# A nanobody against a YlxR domain-containing protein from Meiothermus

Target, the YlxR domain-containing protein: MPGKHIPIRQCVACRTRRPKRELLRIVLGEAGPVIDPTGRRPGRGAYVCPDNPECWSEKKLRRFAGAKATELSQALRTLLEGLLPRPS

Starting nanobody (numbered sequentially, like the target): QVQLQESGGGLVQAGGSLRLSCVASGRIDDDYAMVWFRQAPGKERKFVAAILDIHIRYAESVKGRFTISRDNAKNTVHLQMNSLKPEDTAVYYCHSRDVQTGAEYWGKGTQVTVSS

The predicted pose of the binder on its target:
């Protein structure tokens, strides 16, 4: 089969390899984690599954985010759980 | 401050189609998650579909029948609903969330009624 033109990246939490466009980009800056859905923010990026809540846990993010893992976990949950129905 | 206004609801026979639109008063760009929810009478509000830049998610009950899309030039999000069923009857709400600030905005909703 010719040609591999689909960029593949690895989720930092679950280590699954997926097409880059299926993953949500994260940049860790001095002011904390920044979620970068368009991929345009400067800096080194990492990728996380936006469709698997297990990938947003502090425990699974700690290797990547270190001391900022709690803040990153909360930011991801706040954004991505908000895409699901909220109990009222 | 963003205000959201839904349109395109109405009465349709089962198997029919409707296209919902949600127009924002302020600029919504790819840093806003845009979401459709629906609420049937006496039920909790339920997730239908979401779009954040190229990332699209659907509730399992609508996958393959509904399509969410975004037109940033017109500050509009659409929900194309095909193969409608009576259980799709609900008020459909447009919702936005600023990715960076977490600010949330809700529309007033548009009624969709699917008759058998």
């Amino acid at each position: 089969m010719p040609g591999k033109h689909i960029p593949i990246r690895q989720c930092v939490a679950c280590r699954t390899r997926r097409p880059k466009r299926e993953l949500l980009r994260i940049v860790l800056g001095e002011a904390g984690p920044v979620i970068d859905p368009t991929g345009r923010r400067p800096g080194r990026g990492a990728y996380v599954c936006p469709d698997n809540p297990e990938c947003w846990s502090e425990k699974k993010l700690r290797r990547f985010a270190g001391a900022k893992a709690t803040e990153l976990s909360q930011a991801l949950r706040t954004l991505l759980e908000g895409l699901l129905p909220r109990p009222s | 401050q963003v205000q959201l206004q839904e349109s395109g609801g109405g009465l349709v026979q089962a198997g029919g189609s409707l296209r919902l639109s949600c127009v924002a008063s302020g600029r919504i760009d790819d840093d806003y998650a845009m979401v459709w929810f629906r609420q049937a009478p006496g039920k909790e509000r339920k997730f239908v579909a979401a779009i954040l830049d190229i990332h699209i998610r659907y509730a399992e009950s609508v996958k393959g029948r509904f399509t969410i899309s975004r037109d940033n030039a017109k500050n509009t999000v659409h929900l194309q609903m095909n193969s409608l069923k009576p259980e799709d009857t609900a008020v459909y709400y447009c919702h936005s969330r600023d990715v960076q600030t977490g600010a949330e905005y809700w529309g007033k909703g548009t009624q969709v009624t699917v008759s058998s």

All structures and outcomes here are computed predictions, and none has been confirmed by experiment.

## 1. D53I and V99L

The binder substitutions D53I in CDR2 and V99L in CDR3 are expected to help greatly. The starting nanobody has no reliable placement on the target, whereas this variant docks with I53 against target L24 and L99 against target P37. Both partners are nonpolar, so replacing a charge and lengthening an aliphatic side chain plausibly suit them, although the two effects cannot be separated. The variant becomes the running best.

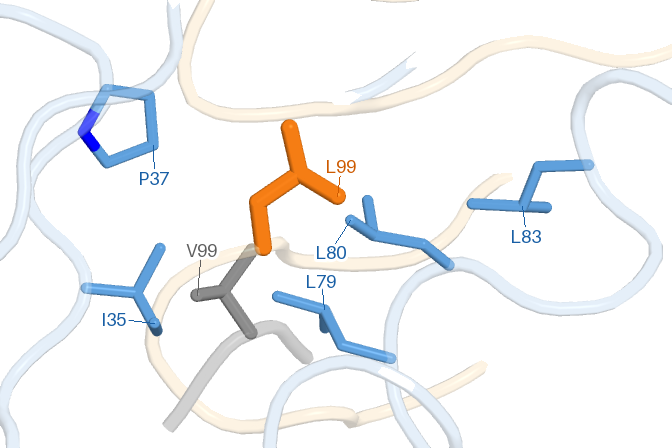
V99L near target I35, P37, L79, L80 and L83, with the old side chain in gray, the new one in orange and target residues in blue. Dashes in these pictures mark polar contacts in a single prediction; some don't hold up in repeat predictions, and the text doesn't count them.

## 2. D31S, L52K and G102L

With D31S, L52K and G102L, predicted affinity decreases sharply, and the model can no longer place the binder. In the running best, D31 in CDR1 meets target P37 and T38, G102 in CDR3 grazes target L79, and L52 in CDR2 lies against target P50, L83 and L84. A charged lysine in that last, hydrophobic patch is the likeliest culprit. The variant is discarded.

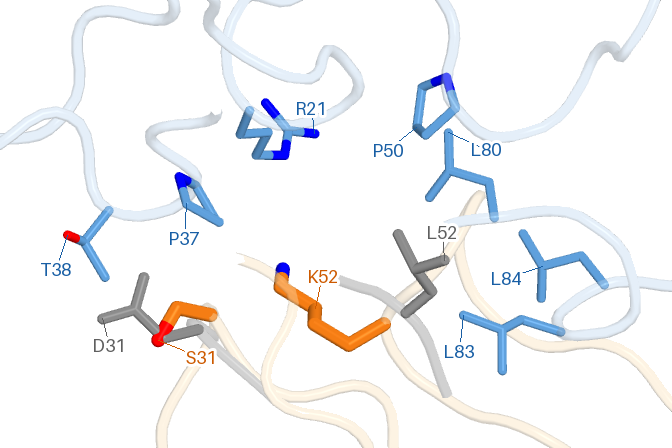
L52K and D31S laid onto the earlier pose, near target P37, T38, P50, L83 and L84.

## 3. D31S and Q100V

Pairing D31S with Q100V in CDR3 is predicted to be helpful. S31 gives up the aspartate's contact with target T38, including a backbone hydrogen bond, but still touches target P37. V100 meets the same proline as the glutamine did, and its nonpolar surface may match the ring better. The serine is evidently tolerated, which points to the other substitutions in variant 2. This is the new running best.

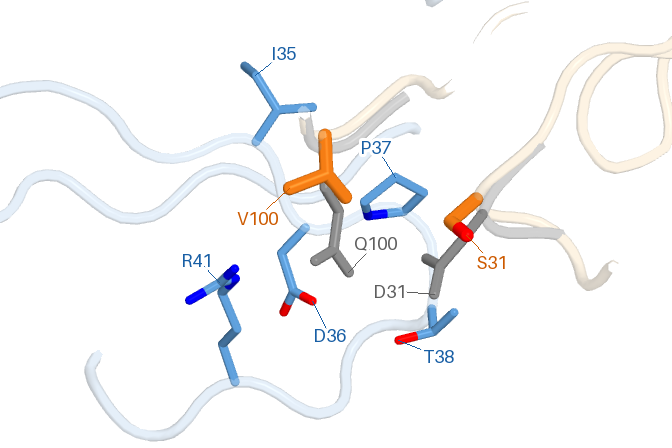
D31S and Q100V beside target I35, D36, P37, T38 and R41.

## 4. D29N and I53D

The variant carrying D29N and I53D is far inferior by the score and has no dependable pose. Binder D29, in CDR1, only brushes target T38, while I53 rests on target L24. Restoring the original aspartate trades that hydrophobic contact for a charge that is costly to bury, which probably explains much of the loss. Neither change is kept.

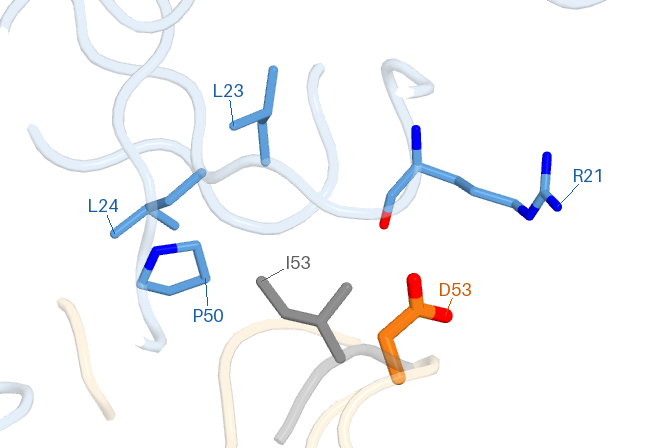
I53D laid onto the earlier pose, near target R21, L23, L24 and P50.

## 5. D29E, I53L and L99G

Together, D29E, I53L and L99G are expected to hurt badly. No convincing complex forms. Glycine removes the side chain that covered target P37 and makes CDR3 more flexible, while leucine presents a different shape to target L24. The longer acid at binder position 29 may also contribute, so this result does not condemn L53 by itself. The running best stands.

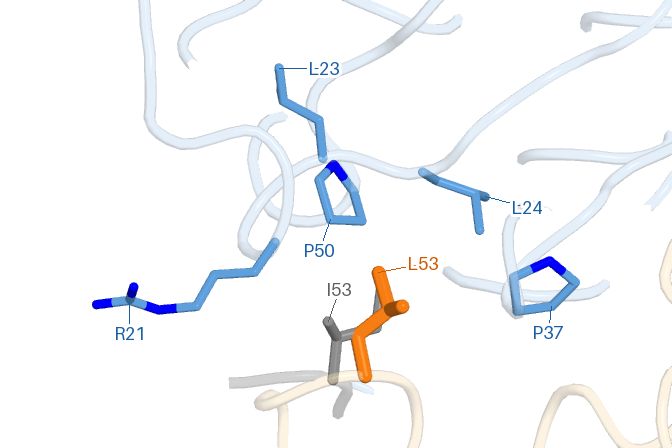
I53L with target R21, L23, L24, P37 and P50.

## 6. D30Y and R97H

D30Y in CDR1 with R97H in CDR3 is predicted to be very harmful. The binding mode becomes uncertain. Binder D30 only skims target P37, but R97 hydrogen-bonds to the backbone of target T78 and L79, near the end of a helix, and leans on target L79 and L83. Histidine is probably too short to do the same, and the bulky tyrosine may add to the damage. Both are dropped.

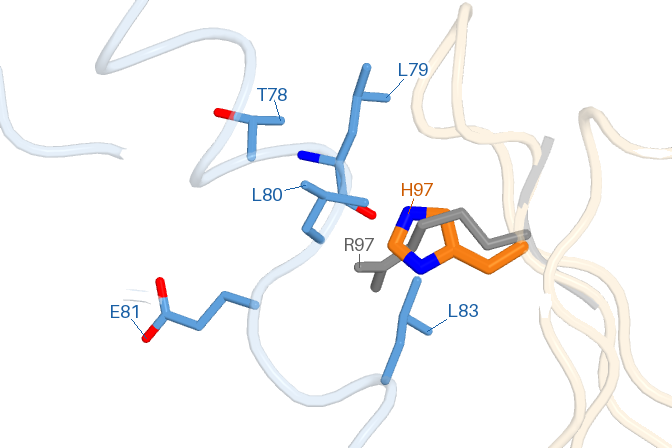
R97H laid onto the earlier pose, beside target T78, L79, L80, E81 and L83.

## 7. D29G and R57K

Predicted affinity decreases steeply with D29G and the CDR2 substitution R57K. The arginine lay against target L84, whereas the lysine touches target P85 and forms a salt bridge with target D51. G29 has no stable partner. Elsewhere, binder I53 leaves target L24 and binder I54 leaves target E22. These losses seem to outweigh both the new bridge and the separation of binder R27 from the like-charged target R40. The variant is set aside.

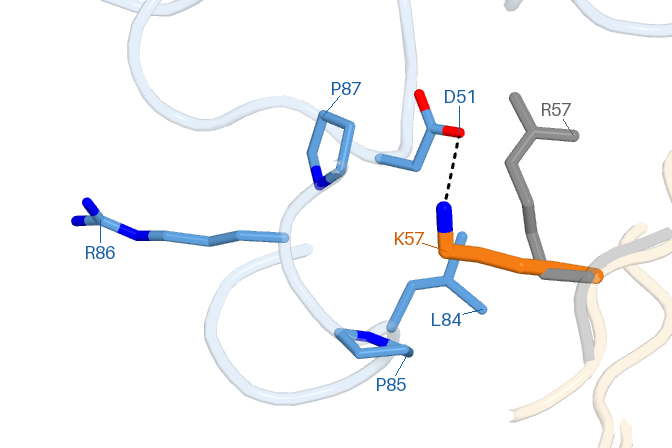
R57K near target D51, L84 and P85, with the old binder laid onto the new pose.

## 8. D30R and S31M

Introducing D30R and S31M gives a design that is much inferior by the score. Its position on the target is unresolved. Binder D30 lightly touches target P37 and S31 sits against it, so two long side chains may crowd this loop. The arginine also reverses a charge facing a target rich in basic residues. The running best is unchanged.

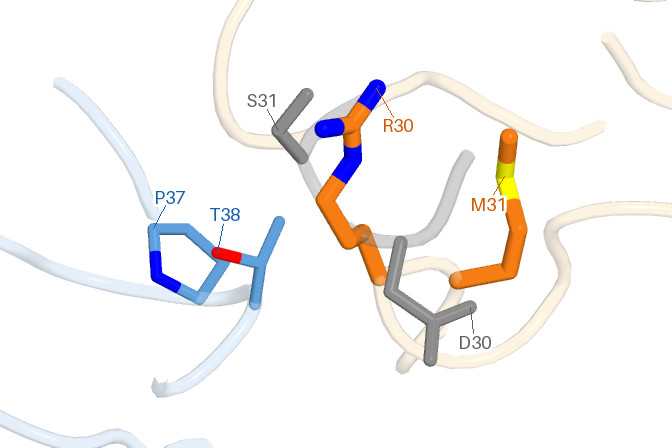
D30R and S31M beside target P37 and T38.

## 9. L52I, I54E and H55L

The CDR2 substitutions L52I, I54E and H55L are expected to help substantially. I54 lay against target R21 and E22, while E54 concentrates on R21, adding a salt bridge and a hydrogen bond between the backbones. I52 keeps target P50, L83 and L84 but loses L80. L55 stays against target E22 and D51, without the histidine's hydrogen bond to the E22 backbone or its contact with L84.

Elsewhere, binder D30 gains a salt bridge to target R21, binder I53 also reaches R21, and framework F47 meets target L84. Better charge pairing around the arginine is an attractive explanation, though no substitution is isolated. All three enter the running best.

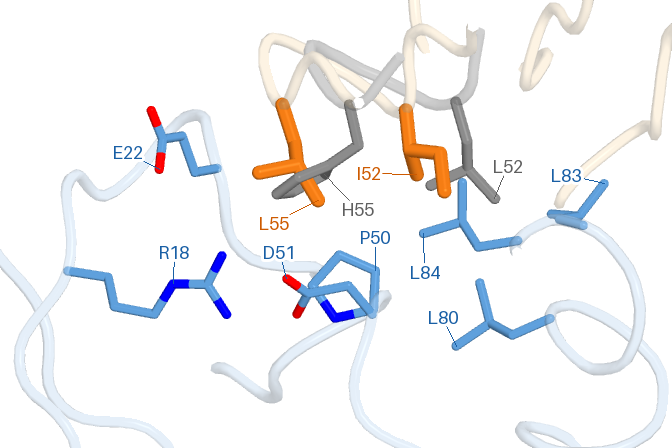
H55L and L52I among target R18, E22, P50, D51, L80, L83 and L84.

## 10. D29S and S31T

Despite their modest size, D29S and S31T are predicted to be strongly harmful. The old residues touched target T38 (faintly) and P37 respectively, and neither replacement holds a lasting contact. Binder D30, between them, loses its salt bridge to target R21, suggesting that CDR1 has shifted. A new contact between binder R97 and target L79 does not compensate, and the variant is rejected.

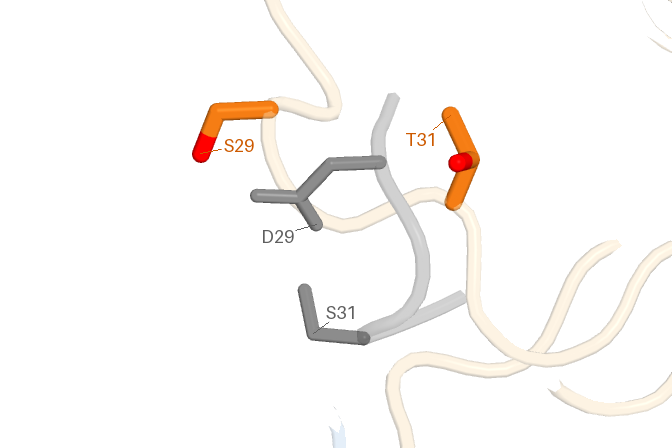
S31T and D29S, with the old binder laid onto the new pose and no target residue close enough to draw.

## 11. L55Y and R97G

L55Y combined with R97G brings a large decrease in predicted affinity. Y55 keeps the leucine's partners and adds a hydrogen bond to target D51, but binder R57 loses its salt bridge to that residue. G97 forfeits the arginine's hydrogen bonds to the backbone of target T78, L79 and E81 and hardly reaches target L83, which binder I52 also leaves. Scattered gains, such as binder V35 against target L83, appear unable to replace these anchors. Neither substitution is retained.

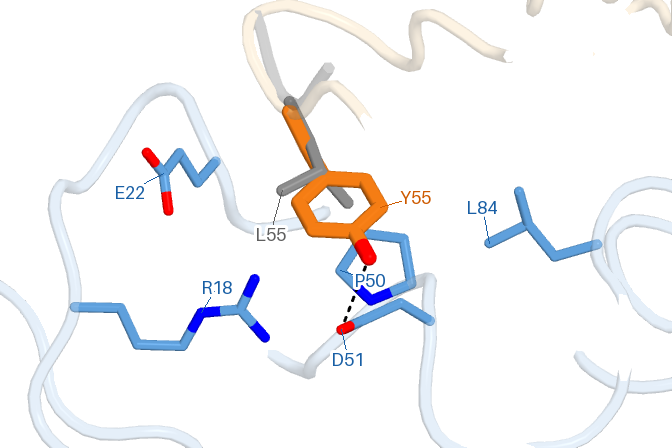
L55Y with target R18, E22, P50, D51 and L84.

## 12. D30T, S31D and V35M

The set D30T, S31D and V35M is expected to hurt considerably. M35, in CDR1, makes firmer contact with target L83 than the valine did. However, T30 cannot form the salt bridge to target R21, and both it and D31 merely graze target P37 and T38. Moving the acid one position along apparently fails to preserve its role. The running best holds.

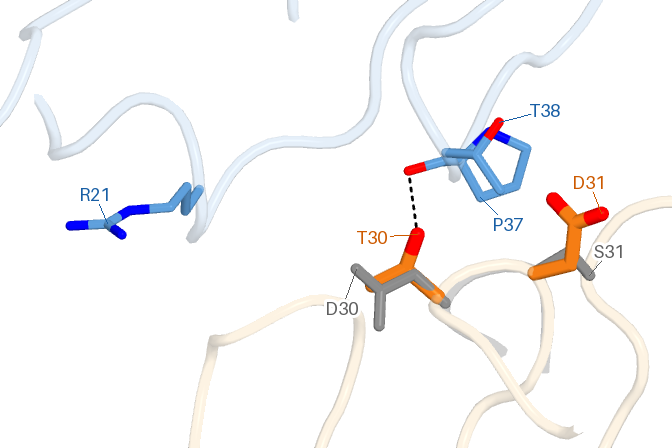
D30T and S31D near target R21, P37 and T38.

## 13. E54S, R97S and D98F

By the score, the variant with E54S, R97S and D98F is markedly inferior. S54 keeps the backbone hydrogen bond to target R21, but an ordinary hydrogen bond replaces the salt bridge. S97 still touches target L83 yet no longer bonds to the target backbone. F98, in CDR3, skims target L79 just as the aspartate did. The loss of long, charged side chains probably outweighs the nonpolar contacts gained elsewhere, and the variant is not adopted.

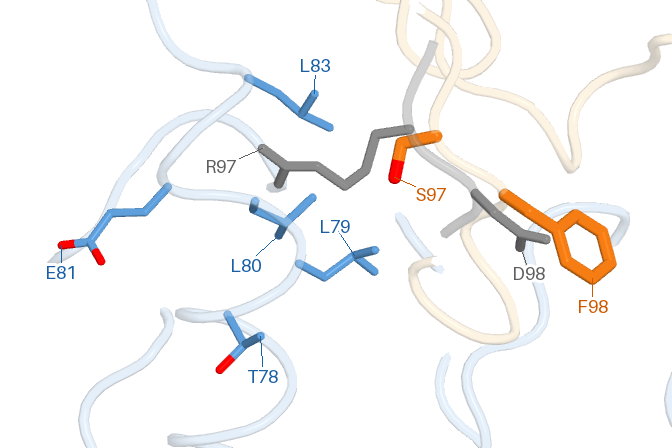
R97S and D98F beside target T78, L79, L80, E81 and L83.

## 14. E54Q and R97W

E54Q and R97W are jointly predicted to be highly harmful. The model finds no trustworthy arrangement for the complex. Glutamine resembles glutamate in shape but lacks the charge that pairs with target R21, and rigid tryptophan is unlikely to reproduce the arginine's bonds to the backbone of target T78, L79 and E81. Either loss could matter, and neither change goes forward.

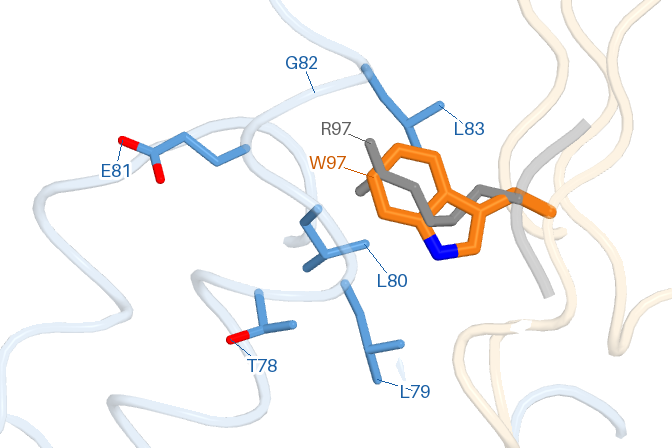
R97W near target T78, L79, L80, E81, G82 and L83.

## 15. I52F and I53D

Under I52F and I53D, predicted affinity decreases greatly. The binder again lacks a defined pose. I52 fitted against target P50, L83 and L84, where a phenyl ring may be too large. I53 lay against target R21 and L24, and aspartate there also accompanied a lost pose in variant 4, so phenylalanine need not be to blame. The running best remains.

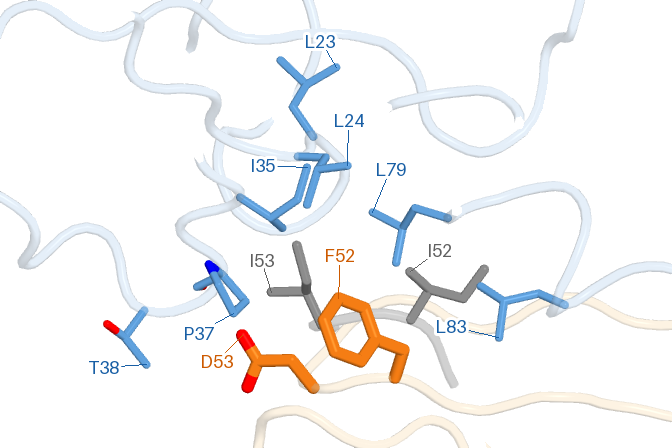
I52F and I53D with target L23, L24, I35, P37, T38, L79 and L83.

## 16. S31V and D98L

The substitutions S31V and D98L are expected to hurt a great deal. L98 is as marginal at target L79 as the aspartate was, and V31 loses the serine's contact with target P37. Binder D30 no longer bridges to target R21, and binder I53 leaves that residue too. The resemblance to variant 10 suggests that a β-branched side chain at position 31 may displace CDR1. The variant is discarded.

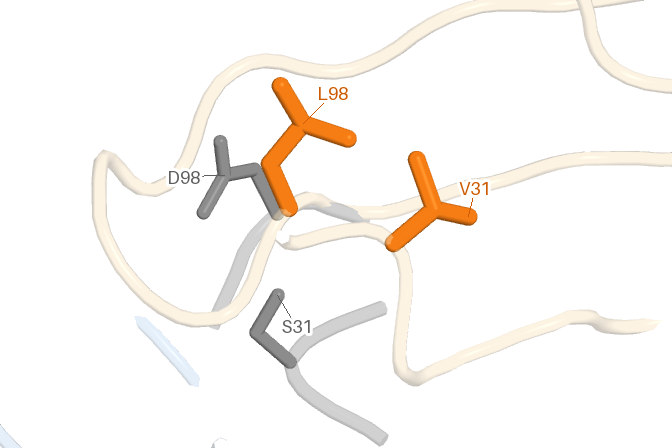
S31V and D98L, with the old binder laid onto the new pose and no target residue near enough to show.

## 17. R97M and D98F

R97M with D98F is inferior by the score. M97 lies along target L79 and L83 but cannot make the arginine's backbone hydrogen bonds, and F98 again only brushes target L79. Binder V35, I53 and L55 gain contacts with target L83, P37 and P50 respectively. The loss is smaller than in variant 13, perhaps because binder E54 is intact and methionine offers more nonpolar surface than serine. The running best is kept.

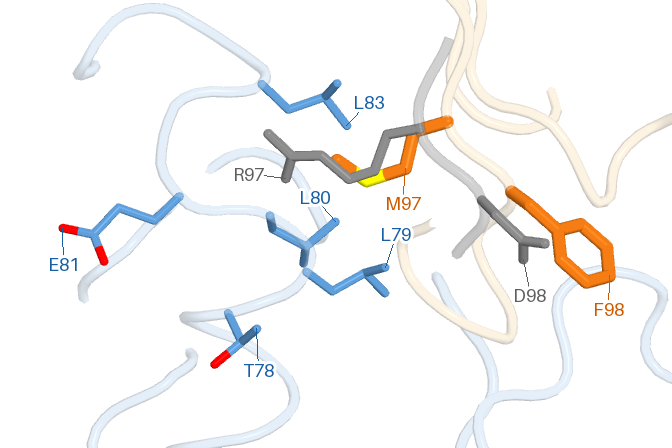
R97M and D98F beside target T78, L79, L80, E81 and L83.

## 18. I53M, E54I and L99M

Combining I53M, E54I and L99M is predicted to be severely harmful. M53 keeps target L24 and exchanges R21 for L23, while M99 extends from target P37 to L79 and L80. I54 touches target R21 and E22 but lacks the glutamate's salt bridge and backbone hydrogen bond. Binder D30 also loses its bridge to R21, and binder R97 its bond to target E81. Wider hydrophobic contact seems a poor trade for these polar interactions, and the variant is dropped.

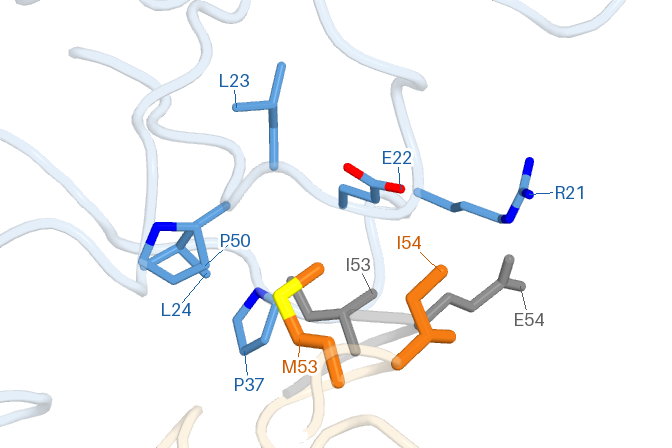
I53M and E54I among target R21, E22, L23, L24, P37 and P50.

## 19. I53D and E54I

With I53D and E54I, there is a major decrease in predicted affinity. No credible docking remains. The pair effectively reverses the order of the nonpolar and acidic residues, removing both the isoleucine against target L24 and the glutamate paired with target R21. An acid at position 53 apparently cannot stand in for one at 54. Neither change is kept.

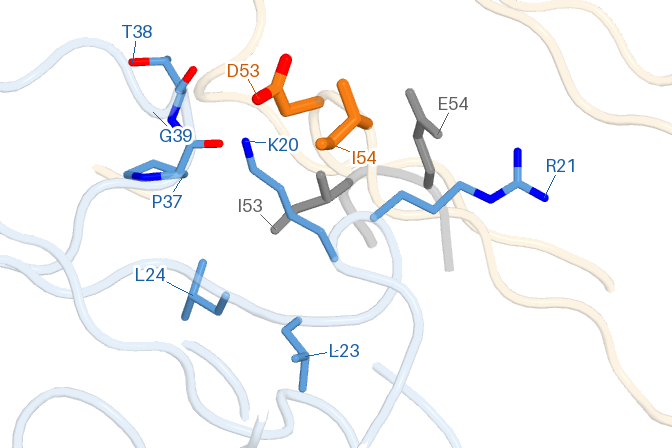
I53D and E54I near target K20, R21, L23, L24, P37 and T38.

## What the target favors

The best design overall is variant 9, which carries D31S, L52I, D53I, I54E, H55L, V99L and Q100V. It is far superior to the starting nanobody by the score, and its interface is predicted with confidence.

Final sequence: QVQLQESGGGLVQAGGSLRLSCVASGRIDDSYAMVWFRQAPGKERKFVAAIIIELIRYAESVKGRFTISRDNAKNTVHLQMNSLKPEDTAVYYCHSRDLVTGAEYWGKGTQVTVSS

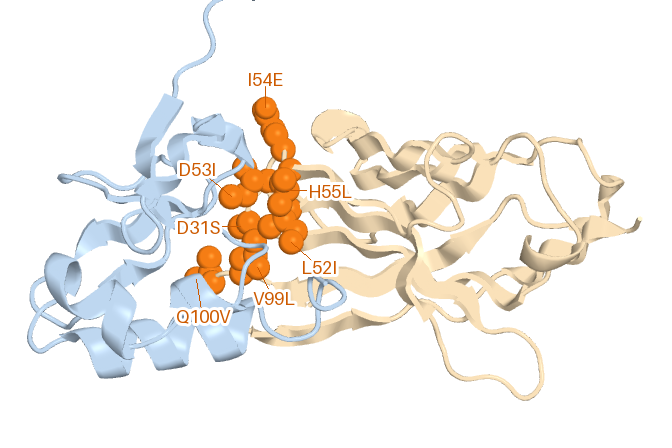
The whole final complex, with the target in pale blue, the binder in pale orange and the side chains that differ from the start as orange spheres.

Because substitutions always came in groups, preferences at single positions are inferences. The predictions favor acids at binder positions 30 and 54, both paired with target R21. They favor arginine at 97, which reaches the backbone of target T78, L79 and E81, and at 57, which bridges to target D51 and lies against L84 despite the nearby positive charge of target R18.

Around these polar anchors, the predictions favor medium-sized aliphatic side chains: binder I52 against target P50, L83 and L84, I53 against target R21 and L24, L55 beside target E22 and D51, and L99 and V100 against target P37. A small serine at binder position 31 also suits P37, while binder A33 and F47 complete the cover of target L83, L84 and P85.

The changes to avoid, on these predictions, are aspartate at 53, lysine at 52, bulky or β-branched residues at 31, and replacing the charged anchors, even for additional hydrophobic contact. Binder D29 and D98 hardly touch the target, yet every variant that alters either fares worse, so they too are best left in place.